# Point mutations in a minibinder against a Chlorovirus NFACT protein

The target is the NFACT RNA-binding domain-containing protein from Chlorovirus.

Target sequence: MKTINFNGYTIVAGQNARENDMLTLQSSGNDMWFHVENIPGSHVILKDAVEVTKDVINYAAFIAASMSKGKGNVNVIYTNIYNVEKRKFSKPGEVFVESYQHVSINLK

Starting binder sequence: SIYDSLSDDELQETLEQMAPEIVAKLLQEGPDDVMQSGFQMAKDSIEELQVEDPMEAKMLALDLLGIAMQKLAQQ

Here is the predicted structure of the unmutated complex.
Amino acid sequence: MKTINFNGYTIVAGQNARENDMLTLQSSGNDMWFHVENIPGSHVILKDAVEVTKDVINYAAFIAASMSKGKGNVNVIYTNIYNVEKRKFSKPGEVFVESYQHVSINLK
Amino acid sequence: SIYDSLSDDELQETLEQMAPEIVAKLLQEGPDDVMQSGFQMAKDSIEELQVEDPMEAKMLALDLLGIAMQKLAQQ
């Protein structure tokens, strides 16, 4: 599990399915969840995402993109952790998300 | 390797010392995608530390990028 500090925020990235599940289950409040769309990758949590700027969102999304199987241009989805659901019979690392925003990240 | 001989505090200081050059290059070049360009510069700088684990090298490059982006925003 990796932690990065940026602009007074703490960002945490899971490095395997177990850590991704731990991050999702232990996150709460105003935490923001990031993941690449439809591609395997880390779950990334921006802790206490109150009054975040576009720069902070873009940086957290860049971490999620760079820690994924994605190449070149990738879409990263992000949402408040309350919109992220771990269902009773979900596979390791599997979550369900109903409402989210997008940001496009270029890794080239 | 240099990386193996650094304490956590020395590593953080090393990253802080690398960031100004990245900031200067970003300001001079004015790339269309600042974060992508800064990340490539950060990866090149981290190669000097000879980190054996590619994932750890990537995480250090992301840390360095974050420091550089913060400094750039203060311009």
């Amino acid at each position: 599990m990796k932690t990065i500090n940026f602009n007074g925020y703490t960002i945490v990235a899971g490095q395997n399915a177990r850590e991704n599940d731990m991050l999702t289950l232990q996150s709460s409040g105003n935490d923001m969840w990031f993941h690449v769309e439809n591609i395997p990758g880390s779950h990334v949590i921006l802790k206490d995402a109150v009054e975040v700027t576009k720069d902070v969102i873009n940086y957290a999304a860049f971490i999620a993109a760079s820690m994924s199987k994605g190449k070149g241009n990738v879409n990263v989805i992000y949402t408040n952790i309350y919109n992220v659901e771990k269902r009773k019979f979900s596979k390791p690392g599997e979550v369900f998300v109903e409402s989210y925003q997008h940001v496009s990240i270029n890794l080239k | 390797s240099i990386y193996d001989s650094l304490s956590d505090d020395e590593l953080q200081e090393t990253l802080e010392q690398m960031a100004p050059e990245i900031v200067a290059k970003l300001l001079q070049e004015g790339p269309d995608d600042v974060m992508q360009s800064g990340f490539q510069m950060a990866k090149d700088s981290i190669e000097e530390l000879q980190v054996e684990d590619p994932m750890e090298a990537k995480m250090l490059a992301l840390d360095l990028l974050g420091i550089a982006m913060q400094k750039l925003a203060q311009q």

All structures and binding outcomes described here come from prediction, and none has been measured.

## Q70E

Q70, on helix 3 of the binder, rests against target F6 and N7 and hydrogen bonds to the N7 backbone. Changing it to glutamate is expected to help, and Q70E joins the parent sequence. E70 makes the same contacts, so they do not explain the gain, though the added negative charge may contribute.

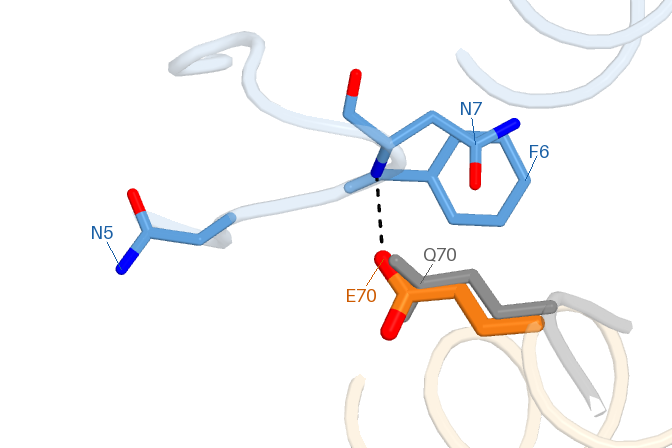
Q70E, with the old side chain in gray, the new one in orange, and target N5, F6 and N7 in blue. Only one of the repeated predictions is pictured each time, with dashes for its possible hydrogen bonds; only those that persist from model to model count as bonds in the text.

## G66D

Binder G66, a turn earlier on helix 3, only grazes target F6 and Y59. Aspartate here is predicted to be strongly deleterious, and the mutant cannot be placed on the target with confidence. There is probably too little room for a side chain beside these aromatic rings, and burying a charge would add to the cost.

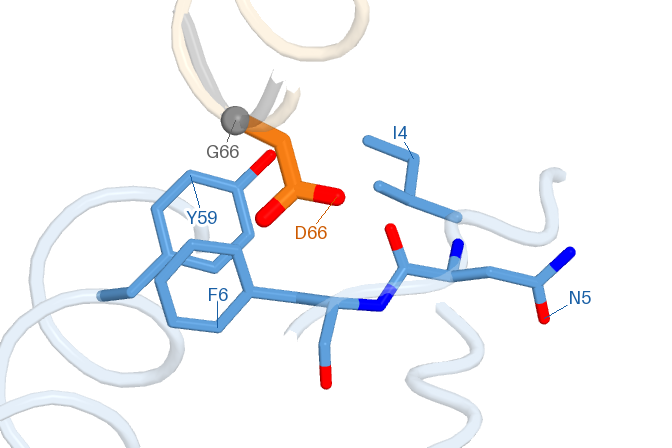
G66D laid onto the parent's pose, beside target I4, N5, F6 and Y59.

## E70L

Leucine replaces the binder glutamate that contacts target F6 and bonds to the N7 backbone. The predicted effect is strongly negative, with no reliable binding mode. Losing the hydrogen bond may be more than the interface of this particular parent sequence can absorb.

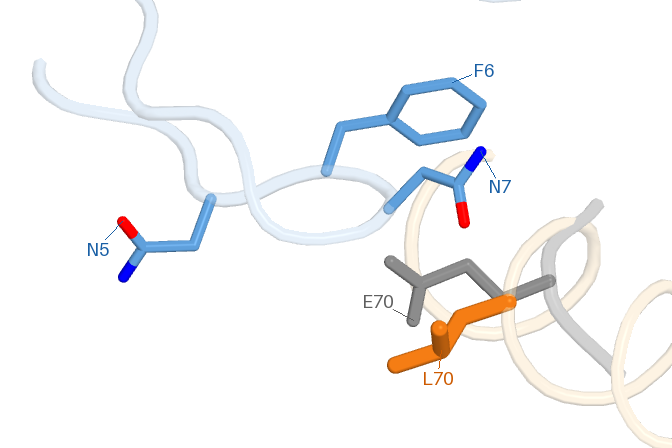
E70L near target N5, F6 and N7.

## K58A

K58, on binder helix 3, lies against target S66 and hydrogen bonds to its backbone. Trimming it to alanine is expected to hurt badly. A58 makes no stable contact, binder L62 and L65 both lose target F62, and binder E70 stops packing against target N7. The spread of these losses suggests that the lysine helps seat the whole helix.

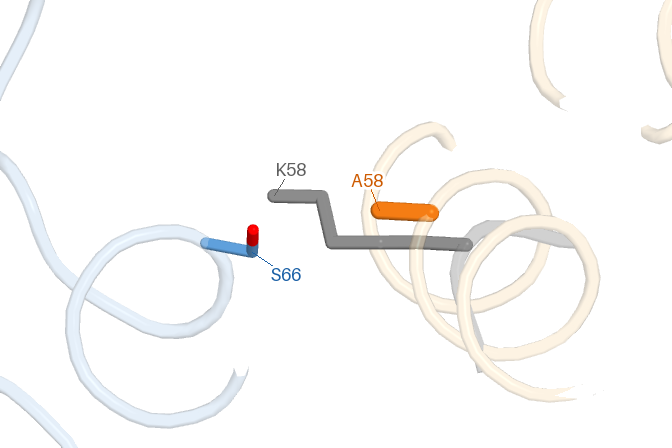
K58A beside target S66.

## K58Q

The same binder lysine, with its packing and hydrogen bond at target S66, now becomes glutamine. This mutation is predicted to be deleterious, though less so than alanine. Q58 keeps the bond to the backbone but gives up the packing, so lysine's length or charge probably matters as well.

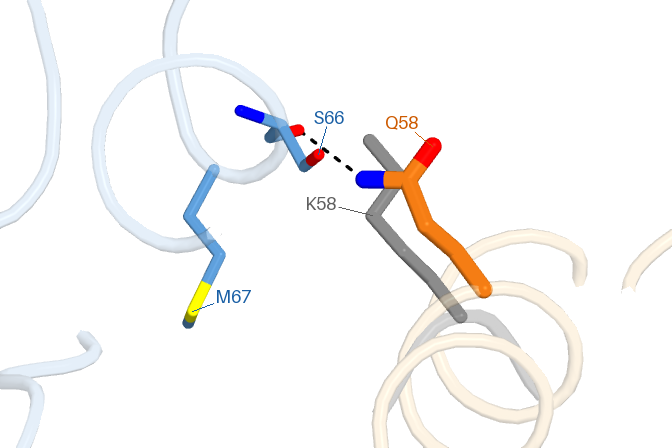
K58Q with target S66 and M67.

## L62Y

Binder L62 sits mid-interface on helix 3, touching target F62, I63 and S66 while its backbone hydrogen bonds to target Y59. Tyrosine is expected to hurt severely. The prediction no longer settles on a confident complex, plausibly because a large ring with a hydroxyl cannot fit the space that leucine fills.

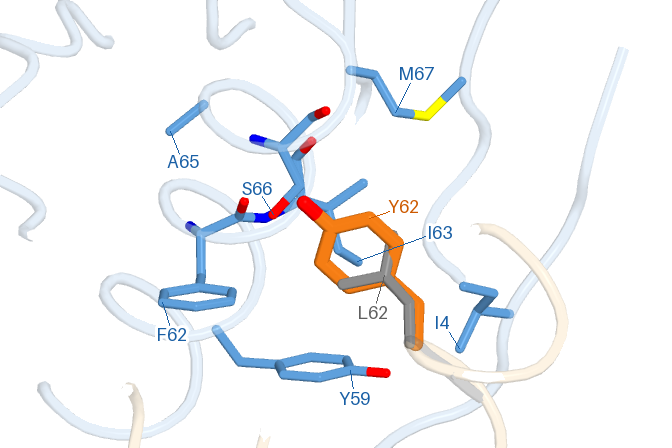
L62Y laid onto the parent's pose, among target I4, Y59, F62, I63, S66 and M67.

## L65M

L65, on binder helix 3, leans on the rings of target Y59 and F62. With methionine in its place, the predicted effect is strongly negative. M65 touches the same residues, so the contacts leave this result unexplained.

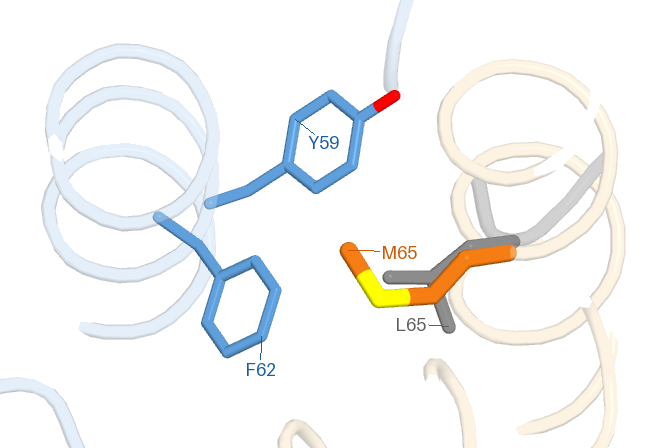
L65M against target Y59 and F62.

## F39I

F39 reaches from binder helix 2 to target F62 and S66. Isoleucine is predicted to be highly deleterious, and the binder's position becomes uncertain. A shorter, branched side chain presumably cannot replace the reach and flat face of the phenyl ring.

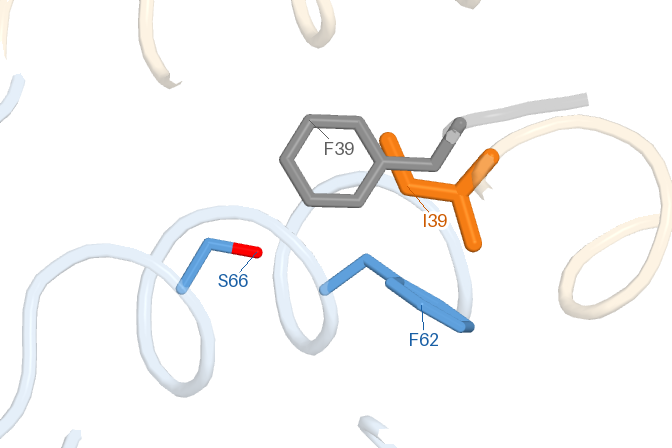
F39I near target F62 and S66.

## L62M

This mutant puts methionine in place of binder L62, whose side chain meets target F62, I63 and S66. It is expected to hurt a great deal. M62 keeps the backbone hydrogen bond to target Y59 and still touches I63 and S66, but trades F62 for M67. Taken with the tyrosine result, this suggests that the site is selective for leucine's shape.

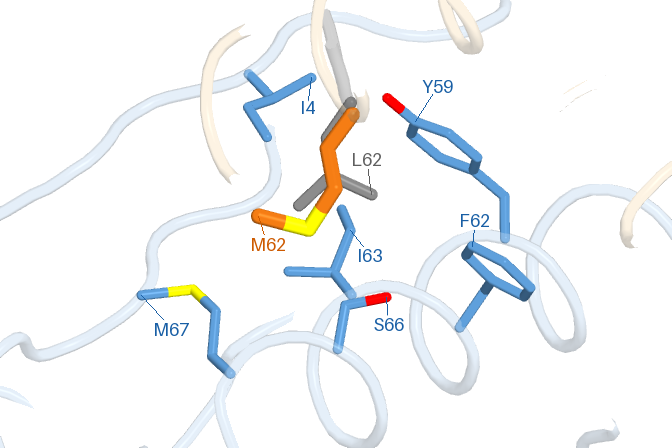
L62M among target I4, Y59, F62, I63, S66 and M67.

## E70K

Lysine reverses the charge of binder E70, which lies against target F6 and N7 and bonds to the N7 backbone. The predicted effect is large and negative. K70 only brushes those residues and makes no hydrogen bond. The lost contacts, the positive charge or both could be responsible.

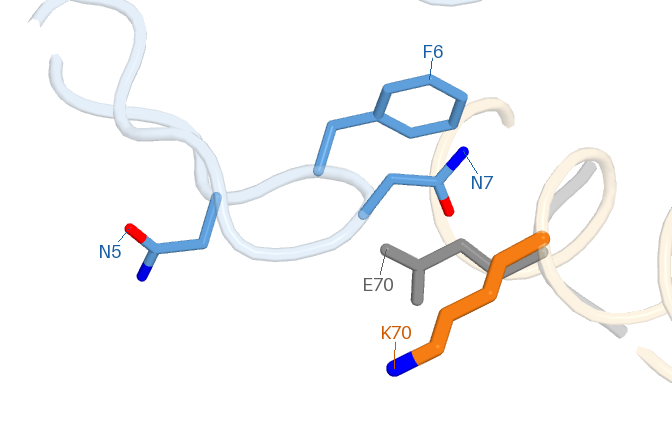
E70K beside target N5, F6 and N7.

## M59V

Binder M59, on helix 3, spans target K2, I4 and M67. Shortening it to valine is predicted to be beneficial, and the parent sequence becomes M59V/Q70E. V59 touches only target K2, but binder L62 now reaches target M67. The smaller residue may let the central leucine settle more snugly.

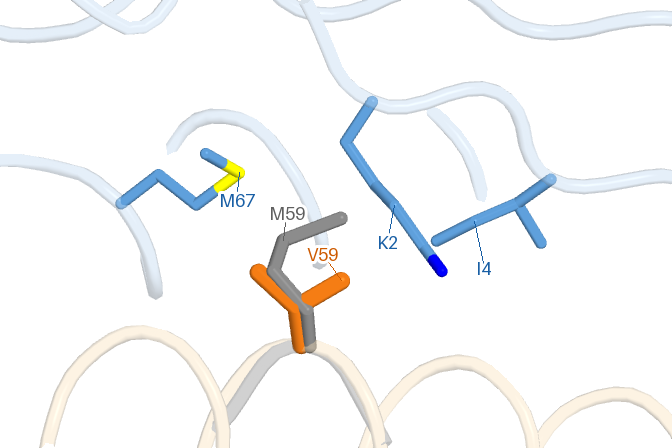
M59V with target K2, I4 and M67.

## D63K

D63, on binder helix 3, makes only glancing contact with target I4 and Y59. A lysine here is expected to help, and it is carried forward to give M59V/D63K/Q70E. K63 lies against target I4, and its long aliphatic stem is probably a better neighbor for isoleucine than a short carboxylate side chain.

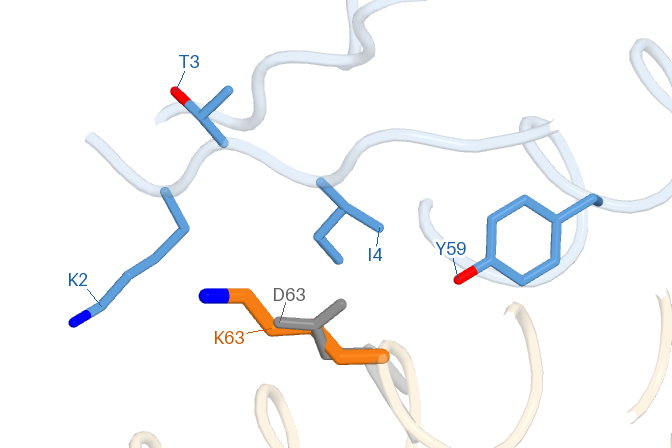
D63K near target K2, T3, I4 and Y59.

## K58E

Binder K58 still touches target S66 and bonds to its backbone in this parent sequence. Switching to glutamate is predicted to be deleterious. E58 both contacts and hydrogen bonds to S66, but the bond to the backbone is gone, and binder L62 loses target I4. A carboxylate cannot donate a hydrogen bond to a backbone carbonyl, which may leave the helix seated differently.

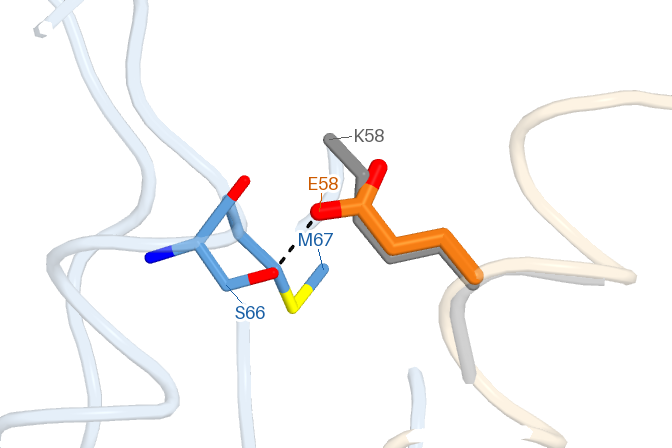
K58E beside target S66 and M67.

## E70L on the M59V/D63K background

Binder E70 now touches target F6 and retains its bond to the N7 backbone. In this setting, leucine is predicted to be neutral, and the parent sequence keeps glutamate. L70 contacts target F6 and N7 without the hydrogen bond. Binder V59 gains target I4, while binder L62 and M69 lose target M67 and F6, respectively. The contrast with the earlier E70L suggests that V59 and K63, singly or together, reduce the reliance on position 70.

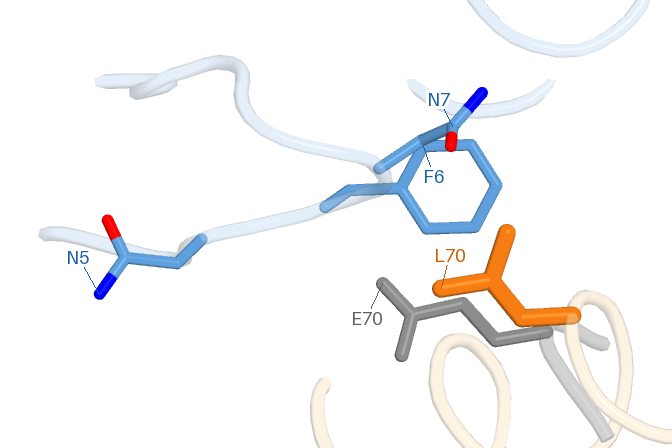
E70L with target N5, F6 and N7.

## G66M

Methionine replaces binder G66, which scarcely meets target F6 and Y59. The mutation is expected to hurt substantially. M66 contacts target I4, F6 and Y59, and binder M69 gains Y59. However, target Y59 loses its hydrogen bond to the binder's L62 backbone and its contact with binder L65, and binder M35 loses target N58. As with aspartate, the added bulk seems to disturb the close fit around Y59.

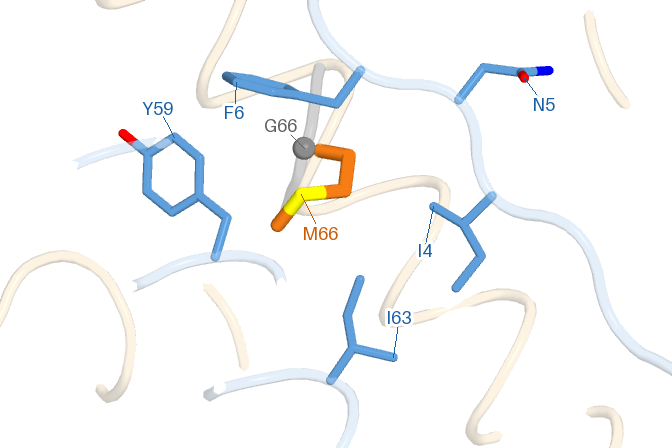
G66M among target I4, F6, Y59 and I63.

## L65M on the M59V/D63K/Q70E background

Binder L65, still against target Y59 and F62, again becomes methionine. The predicted effect is about neutral, and leucine stays. M65 keeps both partners, although binder M35 loses target Y59. The contacts do not show why the earlier penalty disappears, but this parent sequence may simply be more tolerant.

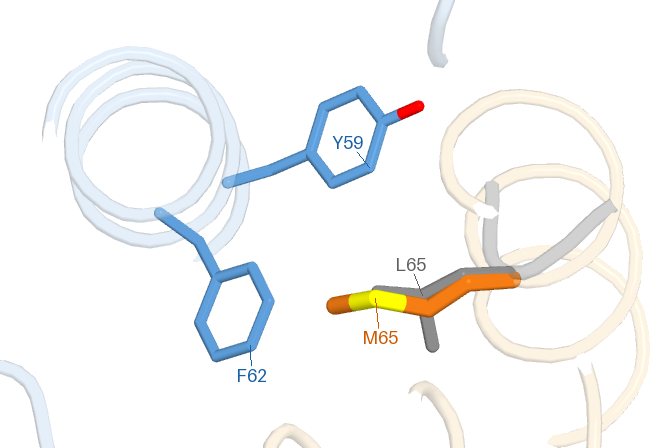
L65M beside target Y59 and F62.

## V59K

Binder V59, whose only partner is target K2, is changed to lysine. This mutation is predicted to be strongly deleterious. K59 still touches K2 but brings two positive charges close together, a likely source of repulsion that neither methionine nor valine presents.

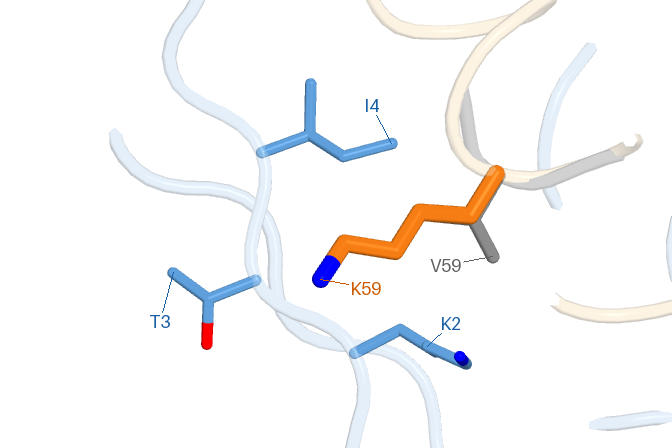
V59K near target K2, T3 and I4.

## M59V/D63K/Q70E

The best design in the series is M59V/D63K/Q70E, and together its mutations are expected to help greatly relative to the starting binder. Its interface is predicted with confidence and includes a salt bridge between binder E56 and target K2.

Final binder sequence: SIYDSLSDDELQETLEQMAPEIVAKLLQEGPDDVMQSGFQMAKDSIEELQVEDPMEAKVLALKLLGIAMEKLAQQ

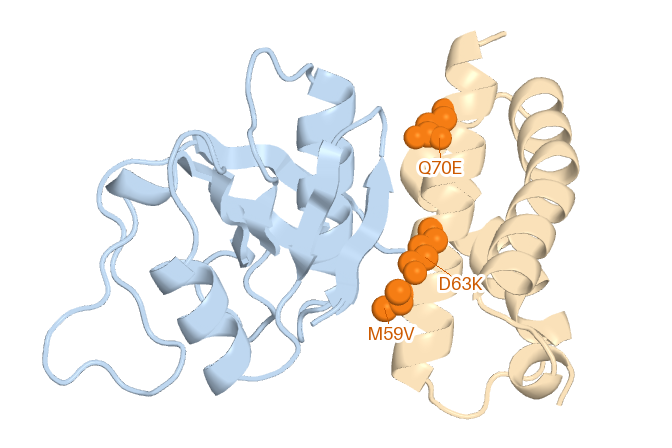
The final complex, with the target in pale blue, the binder in pale orange, and the side chains changed by M59V/D63K/Q70E as orange spheres.

## What this target wants from a binder

The predictions favor a closely fitted hydrophobic core over target Y59, F62 and I63. On the binder, that means leucine at 62, phenylalanine at 39 and preferably leucine at 65, with glycine at 66 leaving room for target F6 and Y59. Binder M35, Q36 and M69 add contacts, but no mutant tests them.

Around that core, the models prefer lysine at binder position 58 to engage the backbone of target S66, a small uncharged valine at 59 beside target K2, and lysine at 63 to lie along target I4. At binder position 70, glutamate is the most dependable partner for target F6 and N7.

They argue against adding a side chain at binder position 66, reshaping 39 or 62, replacing the lysine at 58, or placing a positive charge at 59 or 70. L65M and E70L are tolerated only in the parent sequence that carries V59 and K63, so their predicted effects should not be assumed to transfer to another background.